A binder for this site on the nucleoside 2-deoxyribosyltransferase from Treponema faced a mixed chemical problem. The surface, mostly helical with some loops, set acidic and basic side chains among aliphatic and aromatic ones. Covering greasy groups is generally favorable, but covering a charged group is costly unless it finds a partner.

Target sequence: MRNKIYVIKGMPHEQQDQCCTIDVGKVLANEYKKNPSDFEKESKFDAFCYFRQIIDSVIEPGKTRIVFSNLGILLEKDFALDVPRFFLEYAKDYQVFVLQGPFNIVDGNKLVWNVDNPENKIEFAQGVIENLNQE

Starting minibinder, 79 residues: QEPVSEDDLEELEALFELYIFLFRRRRRRGDDDPSSSLLQQLQELIKKMNPEQLSAFVDKQYRKFGSEAEFVIDLIRSR

Modelled complex:
Amino acid sequence: MRNKIYVIKGMPHEQQDQCCTIDVGKVLANEYKKNPSDFEKESKFDAFCYFRQIIDSVIEPGKTRIVFSNLGILLEKDFALDVPRFFLEYAKDYQVFVLQGPFNIVDGNKLVWNVDNPENKIEFAQGVIENLNQE
Amino acid sequence: QEPVSEDDLEELEALFELYIFLFRRRRRRGDDDPSSSLLQQLQELIKKMNPEQLSAFVDKQYRKFGSEAEFVIDLIRSR
């Protein structure tokens, strides 16, 4: 369903041929390697728009599902990124999945990285995320 | 200690390079952010490495980034 963010531990079983896998850390690192000065400048100016441009350029045409992984860079305070909104913009056009990785799901609406560092969280509005870790 | 997968090694290397970028930006501003999620992710991944993998990783980062890698690796391993 669109306008939801699905939290998963492994790739979805269904419709894998419709999935585009985006390793956010690797995608951004590759862009930094290619264009370090632009990355430095643009990520300071408007990280939201800049990271969207980078990610949009690597989405395969015709895919209807995106699986995001390796999200740590998006939480860095330097970018002041509205991470819930960042994912919800993709959810307008795609079924959006997020690999849970090191995050814990708290209160049904928060992805919290490591209990010793509660600032590293993504807090969604209630009802936005759905845990699909059934197995 | 089980060796980490090649995919985990690629992830570690990508994250390390991104952390070097942030480290350089913060140093120019005089900031220190011990709560960095990226630093914590690096710490967790490095704990999974066997000594042989860690040594190879450390050598590779020193060759690429010099003294900046030395400082960041010391930060990662100070836990």

All structures and binding outcomes here came from computation, and none from experiment. Each mutant was built on the template, meaning the best design up to that point, and compared with it. Mutations always refer to the binder. The first template was the starting design, which could not be placed reliably on the target.

## Mutant 1: Q40->E

Q40->E seemed not to matter for predicted binding. The new glutamate, in the binder's second helix, only grazed the target's W113, N114 and N120, none of which offered a complementary charge. The starting design remained the template.

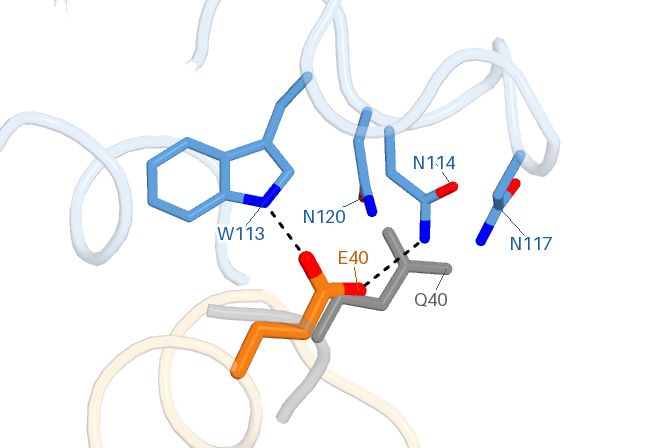
Q40->E near the target's W113, N114, N117 and N120, with the old side chain gray, the new one orange and target residues blue. Only one of the repeated predictions is pictured each time, with dashes for its possible hydrogen bonds; the discussion ignores those that don't recur across predictions.

## Mutant 2: Q41->D

Q41->D probably made a far better binder, according to the prediction. Where there had been no dependable pose, D41 in the second helix now hydrogen-bonded to the target's G72 backbone and W113, and rested against its P102. A short carboxylate accepts hydrogen bonds with little flexibility to lose, which may have helped anchor the helix. This mutant became the template.

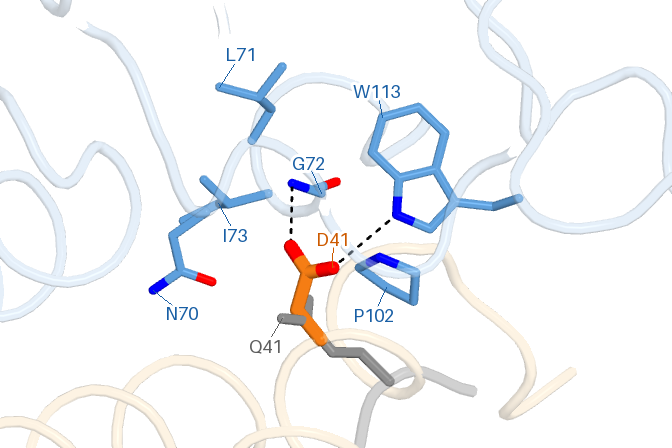
Q41->D with the target's N70, G72, P102 and W113.

## Mutant 3: L15->Q

In this binder, L15->Q was predicted to boost binding. Leucine, in the first helix, had lain against the target's G25 and A29. Glutamine kept those contacts, reached the target's K26 and hydrogen-bonded to its N70, while the binder's L18 gained contact with the target's L28. The spot apparently suited a side chain that could pack along its length and end in a polar group. Q15 was carried forward.

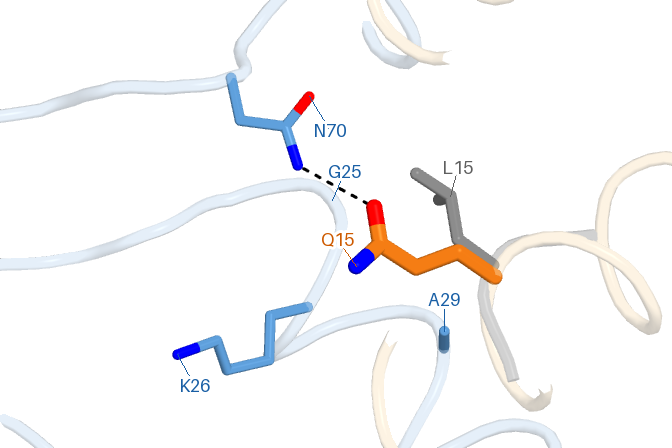
L15->Q with the target's G25, K26, A29 and N70.

## Mutant 4: E11->Q

E11->Q seemed to hurt predicted binding. In the first helix, E11 had formed a salt bridge with the target's K26. Glutamine still touched that lysine and hydrogen-bonded to the target's N30, but the bridge was gone, as was a backbone hydrogen bond from the binder's S37 to the target's N120. Since the two side chains are nearly the same shape, charge was the likely difference. E11 stayed.

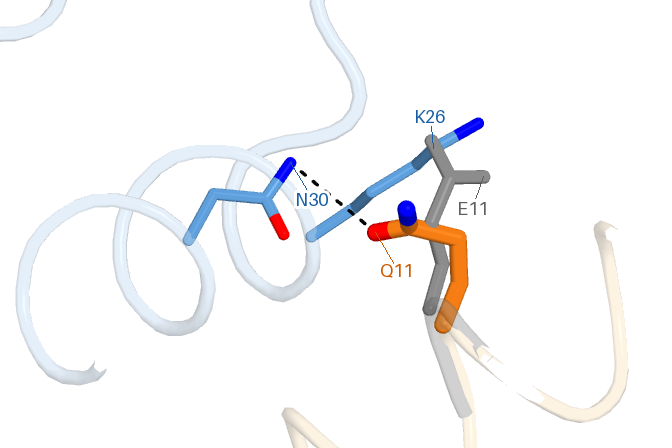
E11->Q beside the target's K26 and N30.

## Mutant 5: Q40->A

Q40->A was probably a neutral change in the model. Glutamine had packed against the target's P102 and W113 and hydrogen-bonded to the W113 backbone, whereas alanine touched only P102. The binder's D31 also lost a salt bridge with the target's K77. These interactions evidently contributed little, and the template was unchanged.

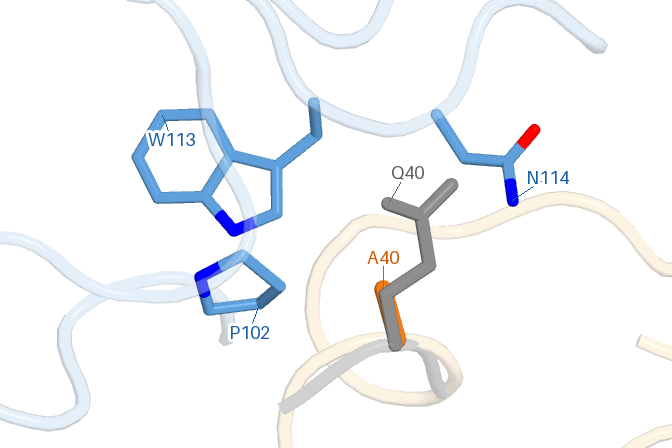
Q40->A near the target's P102, W113 and N114.

## Mutant 6: E11->L

E11->L sharply reduced computed binding. Leucine lay against the target's K26 but could not pair with its charge. The binder's Q15 lost contact with K26, its L22 with the target's I73, and its S37 with the target's N120. A new salt bridge from the binder's D33 to the target's K77 did not compensate. A purely greasy side chain seemed a poor neighbor for this lysine, and the mutation was dropped.

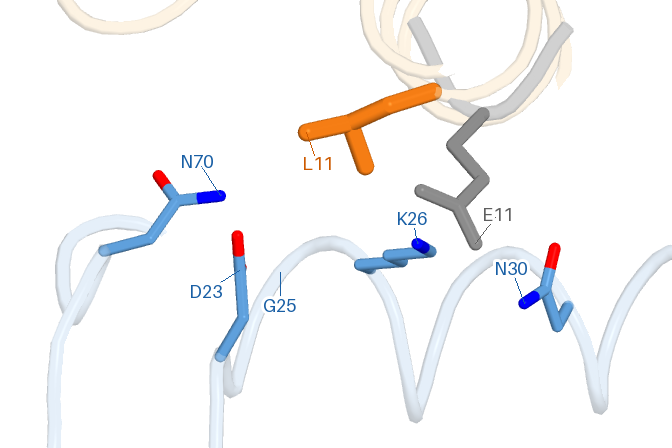
E11->L with the target's G25, K26, N30 and N70.

## Mutant 7: E11->M/Q40->N

E11->M/Q40->N seemed to hurt predicted binding severely. Methionine touched the target's K26 and N30 without a salt bridge, and N40 merely brushed P102 and W113, against which glutamine had packed. The binder's Q15 and L22 lost the same contacts as in mutant 6. The earlier single mutations made position 11 the likelier cause, although this pair could not establish that. Neither mutation was kept.

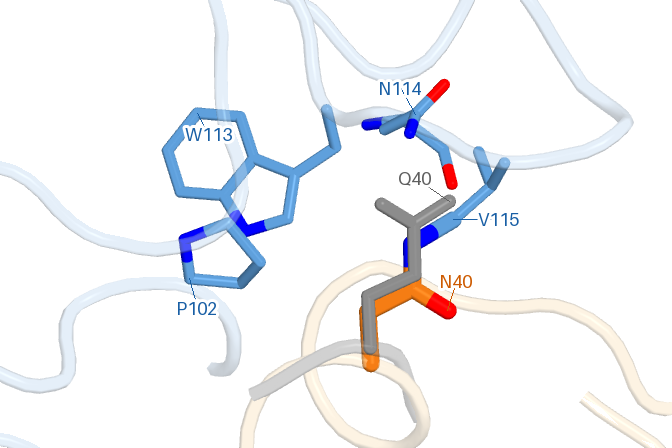
Q40->N, from the double mutant, near the target's P102, W113, N114 and V115.

## Mutant 8: E11->S/D41->Q

E11->S/D41->Q probably gave a worse binder, as modelled. Serine touched the target's K26 but gave up the salt bridge. Q41 retained the hydrogen bond to the target's G72 backbone and added one to N70, yet lost the bond to W113 and the contact with P102. Packing along the binder's first helix also shifted. Either mutation could have been responsible, and the template stood.

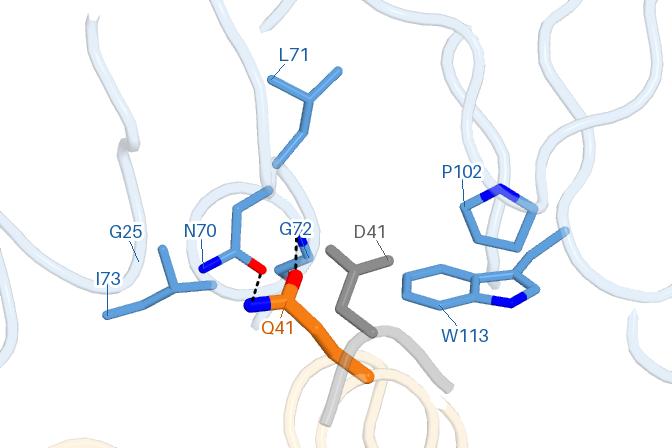
D41->Q, from the double mutant, with the target's N70, G72, P102 and W113.

## Mutant 9: S35->P/Q40->S

In this binder, S35->P/Q40->S reduced expected binding. Loop position 35 had skimmed the target's N117 and N120, and as proline it skimmed E76 instead. S40 largely withdrew from the target's P102 and W113. Elsewhere, the binder's L18 lost the target's L28, and its L22 traded I73 and E76 for D78. Because alanine had been tolerated at 40, a loop stiffened by proline was a plausible but untested explanation. Both mutations were discarded.

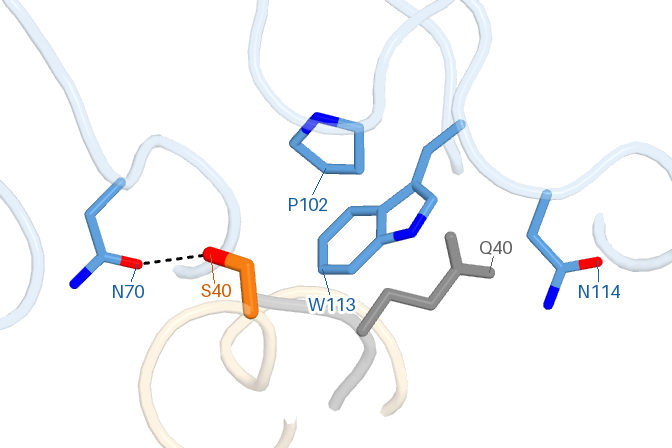
Q40->S, from the double mutant, near the target's P102, W113 and N114.

## Mutant 10: E11->D/R28->K

E11->D/R28->K seemed to help predicted binding. Aspartate preserved both the packing and the salt bridge with the target's K26, using a shorter side chain. Position 28, in the first helix, made no lasting target contact as either arginine or lysine, and the binder's D31 lost its bridge to the target's K77. These contacts did not explain the gain, and neither mutation was tested alone. Both entered the template.

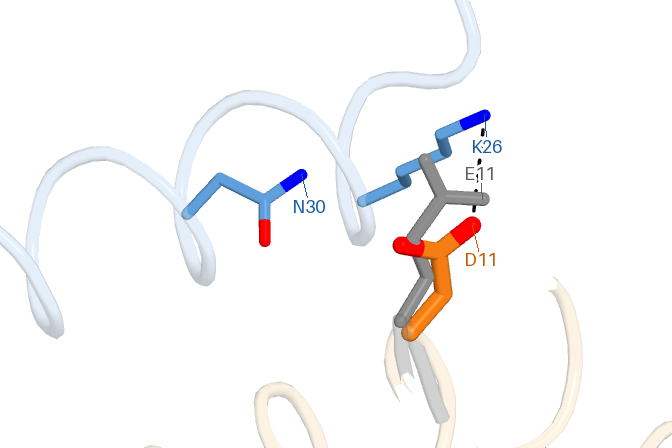
E11->D, from the double mutant, beside the target's K26 and N30.

## Mutant 11: S37->A

S37->A was probably neutral for modelled binding. Serine, in the second helix, had nestled against the target's G72, L75 and W113 and hydrogen-bonded to the G72 backbone. Alanine kept that packing without the bond, suggesting that fit mattered more than the hydroxyl. Contacts from the binder's L18 to the target's L28, and from Q40 to P102, also lapsed without evident cost. The template kept S37.

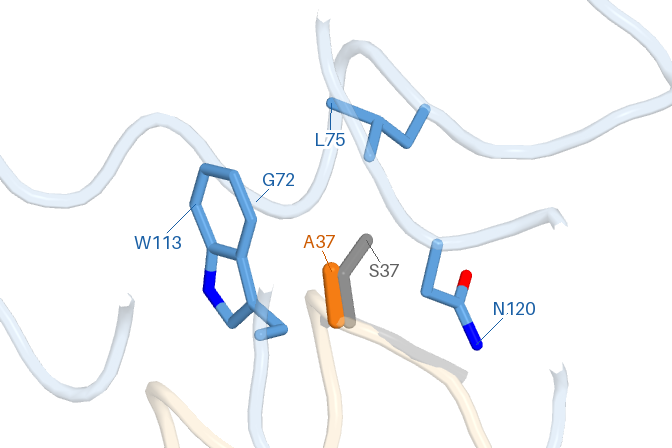
S37->A against the target's G72, L75 and W113.

## Mutant 12: S37->Y

S37->Y lowered predicted binding. Tyrosine covered more of the target than serine had, reaching E76 and N120 and hydrogen-bonding to the backbone of L75 and E76. However, the binder's D41 lost its hold on the target's G72, P102 and W113. The bulky ring appeared to have made its own contacts at the expense of more valuable ones a helical turn away, and it was not adopted.

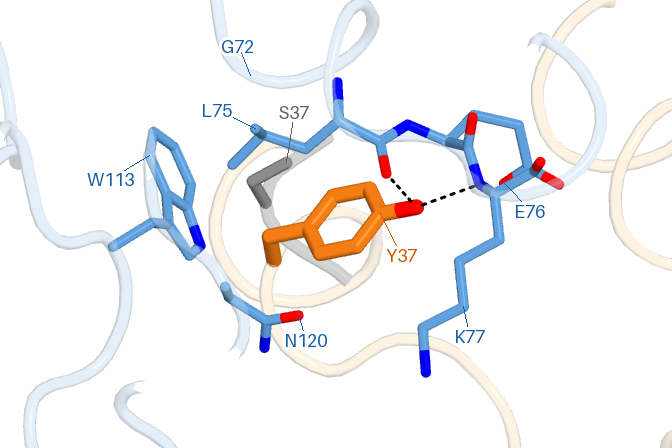
S37->Y with the target's G72, L75, E76, W113 and N120.

## Mutant 13: D41->S

D41->S seemed to hurt binding in the prediction. Serine hydrogen-bonded to the target's N70 in place of aspartate's contacts with G72, P102 and W113, and the binder's S37 stopped packing against G72. Like glutamine before it, this neutral polar residue apparently could not reproduce the carboxylate's arrangement. D41 was retained.

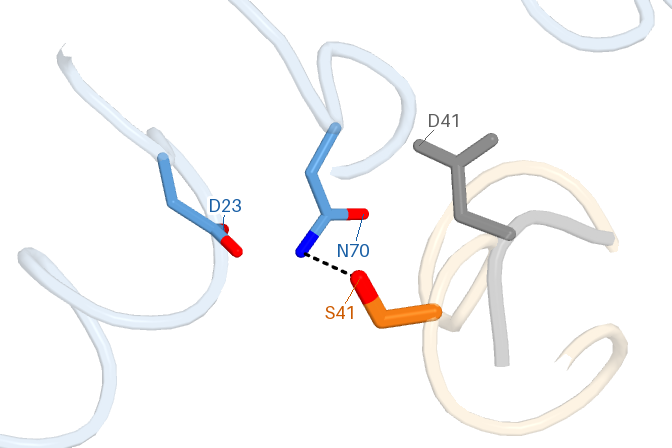
D41->S near the target's D23 and N70, with the old binder laid onto the new pose.

## Mutant 14: D11->R/R25->E

D11->R/R25->E probably made a far worse binder, by the computed comparison. R11 put a positive charge against the target's K26, ending the salt bridge there. R25, also in the first helix, had bridged to the target's D78 and hydrogen-bonded to its S43 and E40 backbone. E25 exchanged these for a salt bridge with the target's K44. The binder's Q15, L18 and L22 each lost packing too. Both charge reversals plausibly contributed, but their shares were unknown, and neither was kept.

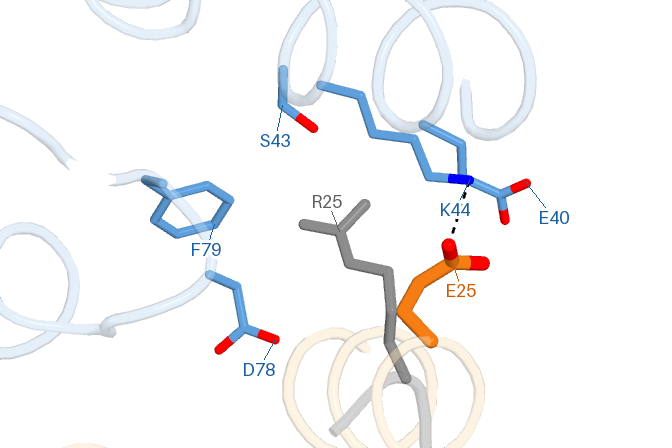
R25->E, from the double mutant, with the target's E40, S43, K44 and D78.

## Mutant 15: E17->Q/L18->K

In this binder, E17->Q/L18->K was predicted to reduce binding drastically, and the mutant could no longer be placed with confidence. In the template's first helix, E17 had leaned on the target's Y32, while L18 sat among its L28, A29, Y32, F39 and I73. Forcing a charged lysine into that nonpolar patch was the likelier problem, though E17->Q could not be excluded. The template was left as it was.

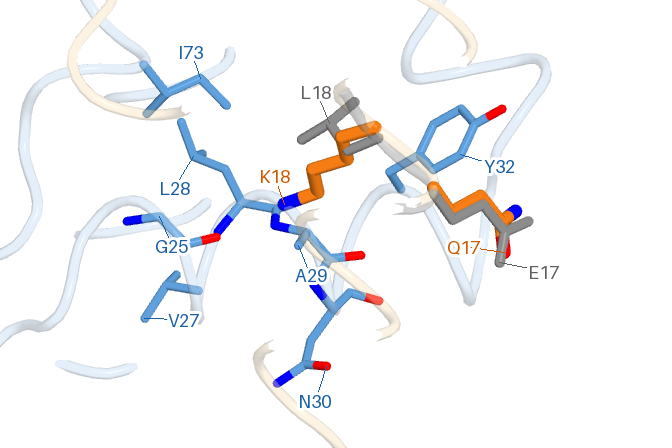
E17->Q/L18->K near the target's L28, A29, Y32 and I73, with the mutant laid onto the earlier design's pose.

## Mutant 16: R26->E

R26->E seemed to weaken predicted binding. The arginine, in the binder's first helix, had formed a salt bridge with the target's E76. Glutamate put a like charge beside that acid, presumably turning attraction into repulsion. R26 stayed.

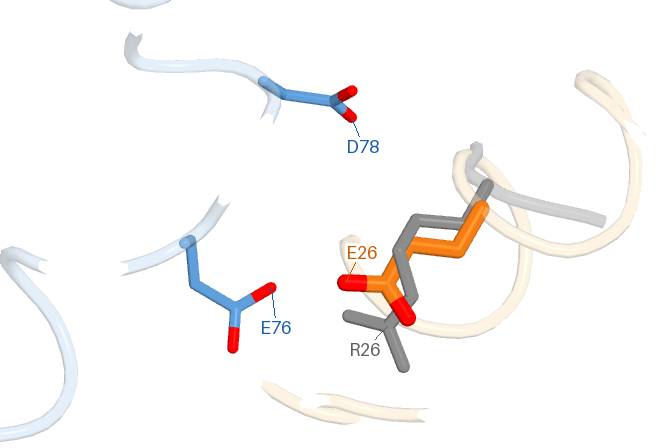
R26->E near the target's E76 and D78.

## Mutant 17: D31->E

D31->E probably yielded a worse binder in the model. With either acid, this loop position only grazed the target's K77. The binder's Q40 lost contact with the target's P102, but that had also happened without penalty in mutant 11, so the contacts left the result unexplained. The mutation was not kept.

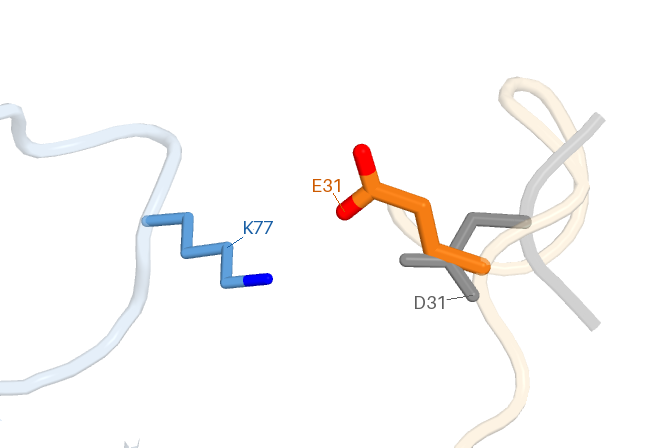
D31->E near the target's K77.

## What the target favored

The best design was mutant 10, carrying E11->D/L15->Q/R28->K/Q41->D. It had a confidently modelled interface and was predicted to bind far better than the starting design.

Final sequence: QEPVSEDDLEDLEAQFELYIFLFRRRRKRGDDDPSSSLLQDLQELIKKMNPEQLSAFVDKQYRKFGSEAEFVIDLIRSR

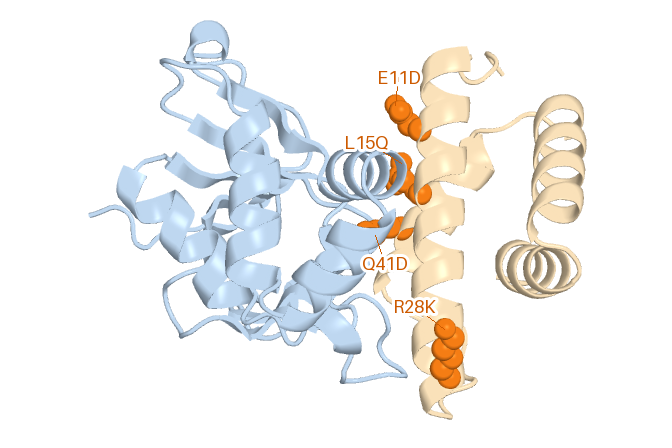
The whole final complex, with the target pale blue, the binder pale orange and side chains that differ from the start as orange spheres.

On the binder's second helix, the predictions favored aspartate at 41, hydrogen-bonded to the target's G72 backbone and W113, and a small residue, serine or alanine, at 37. Position 40 tolerated trimming to alanine.

On the first helix, they favored an acid at 11 facing the target's K26, and glutamine at 15 reaching its N70. The binder's L18, F21 and L22 covered the nonpolar stretch that included the target's Y32, F39, I73 and F79, while its R25, R26 and R29 paired with the target's E76 and D78. Of those hydrophobic and basic residues, only R26 was tested alone, so the case for the others rested on modelled contacts and, for L18 and R25, on double mutants.

The predictions argued against removing the negative charge at 11 or 41, adding bulk at 37, placing an acid at 26 and, less certainly, putting a charge at 18 or an acid at 25. They favored matched charges and a close fit, and new contacts did not make up for displacing those anchors.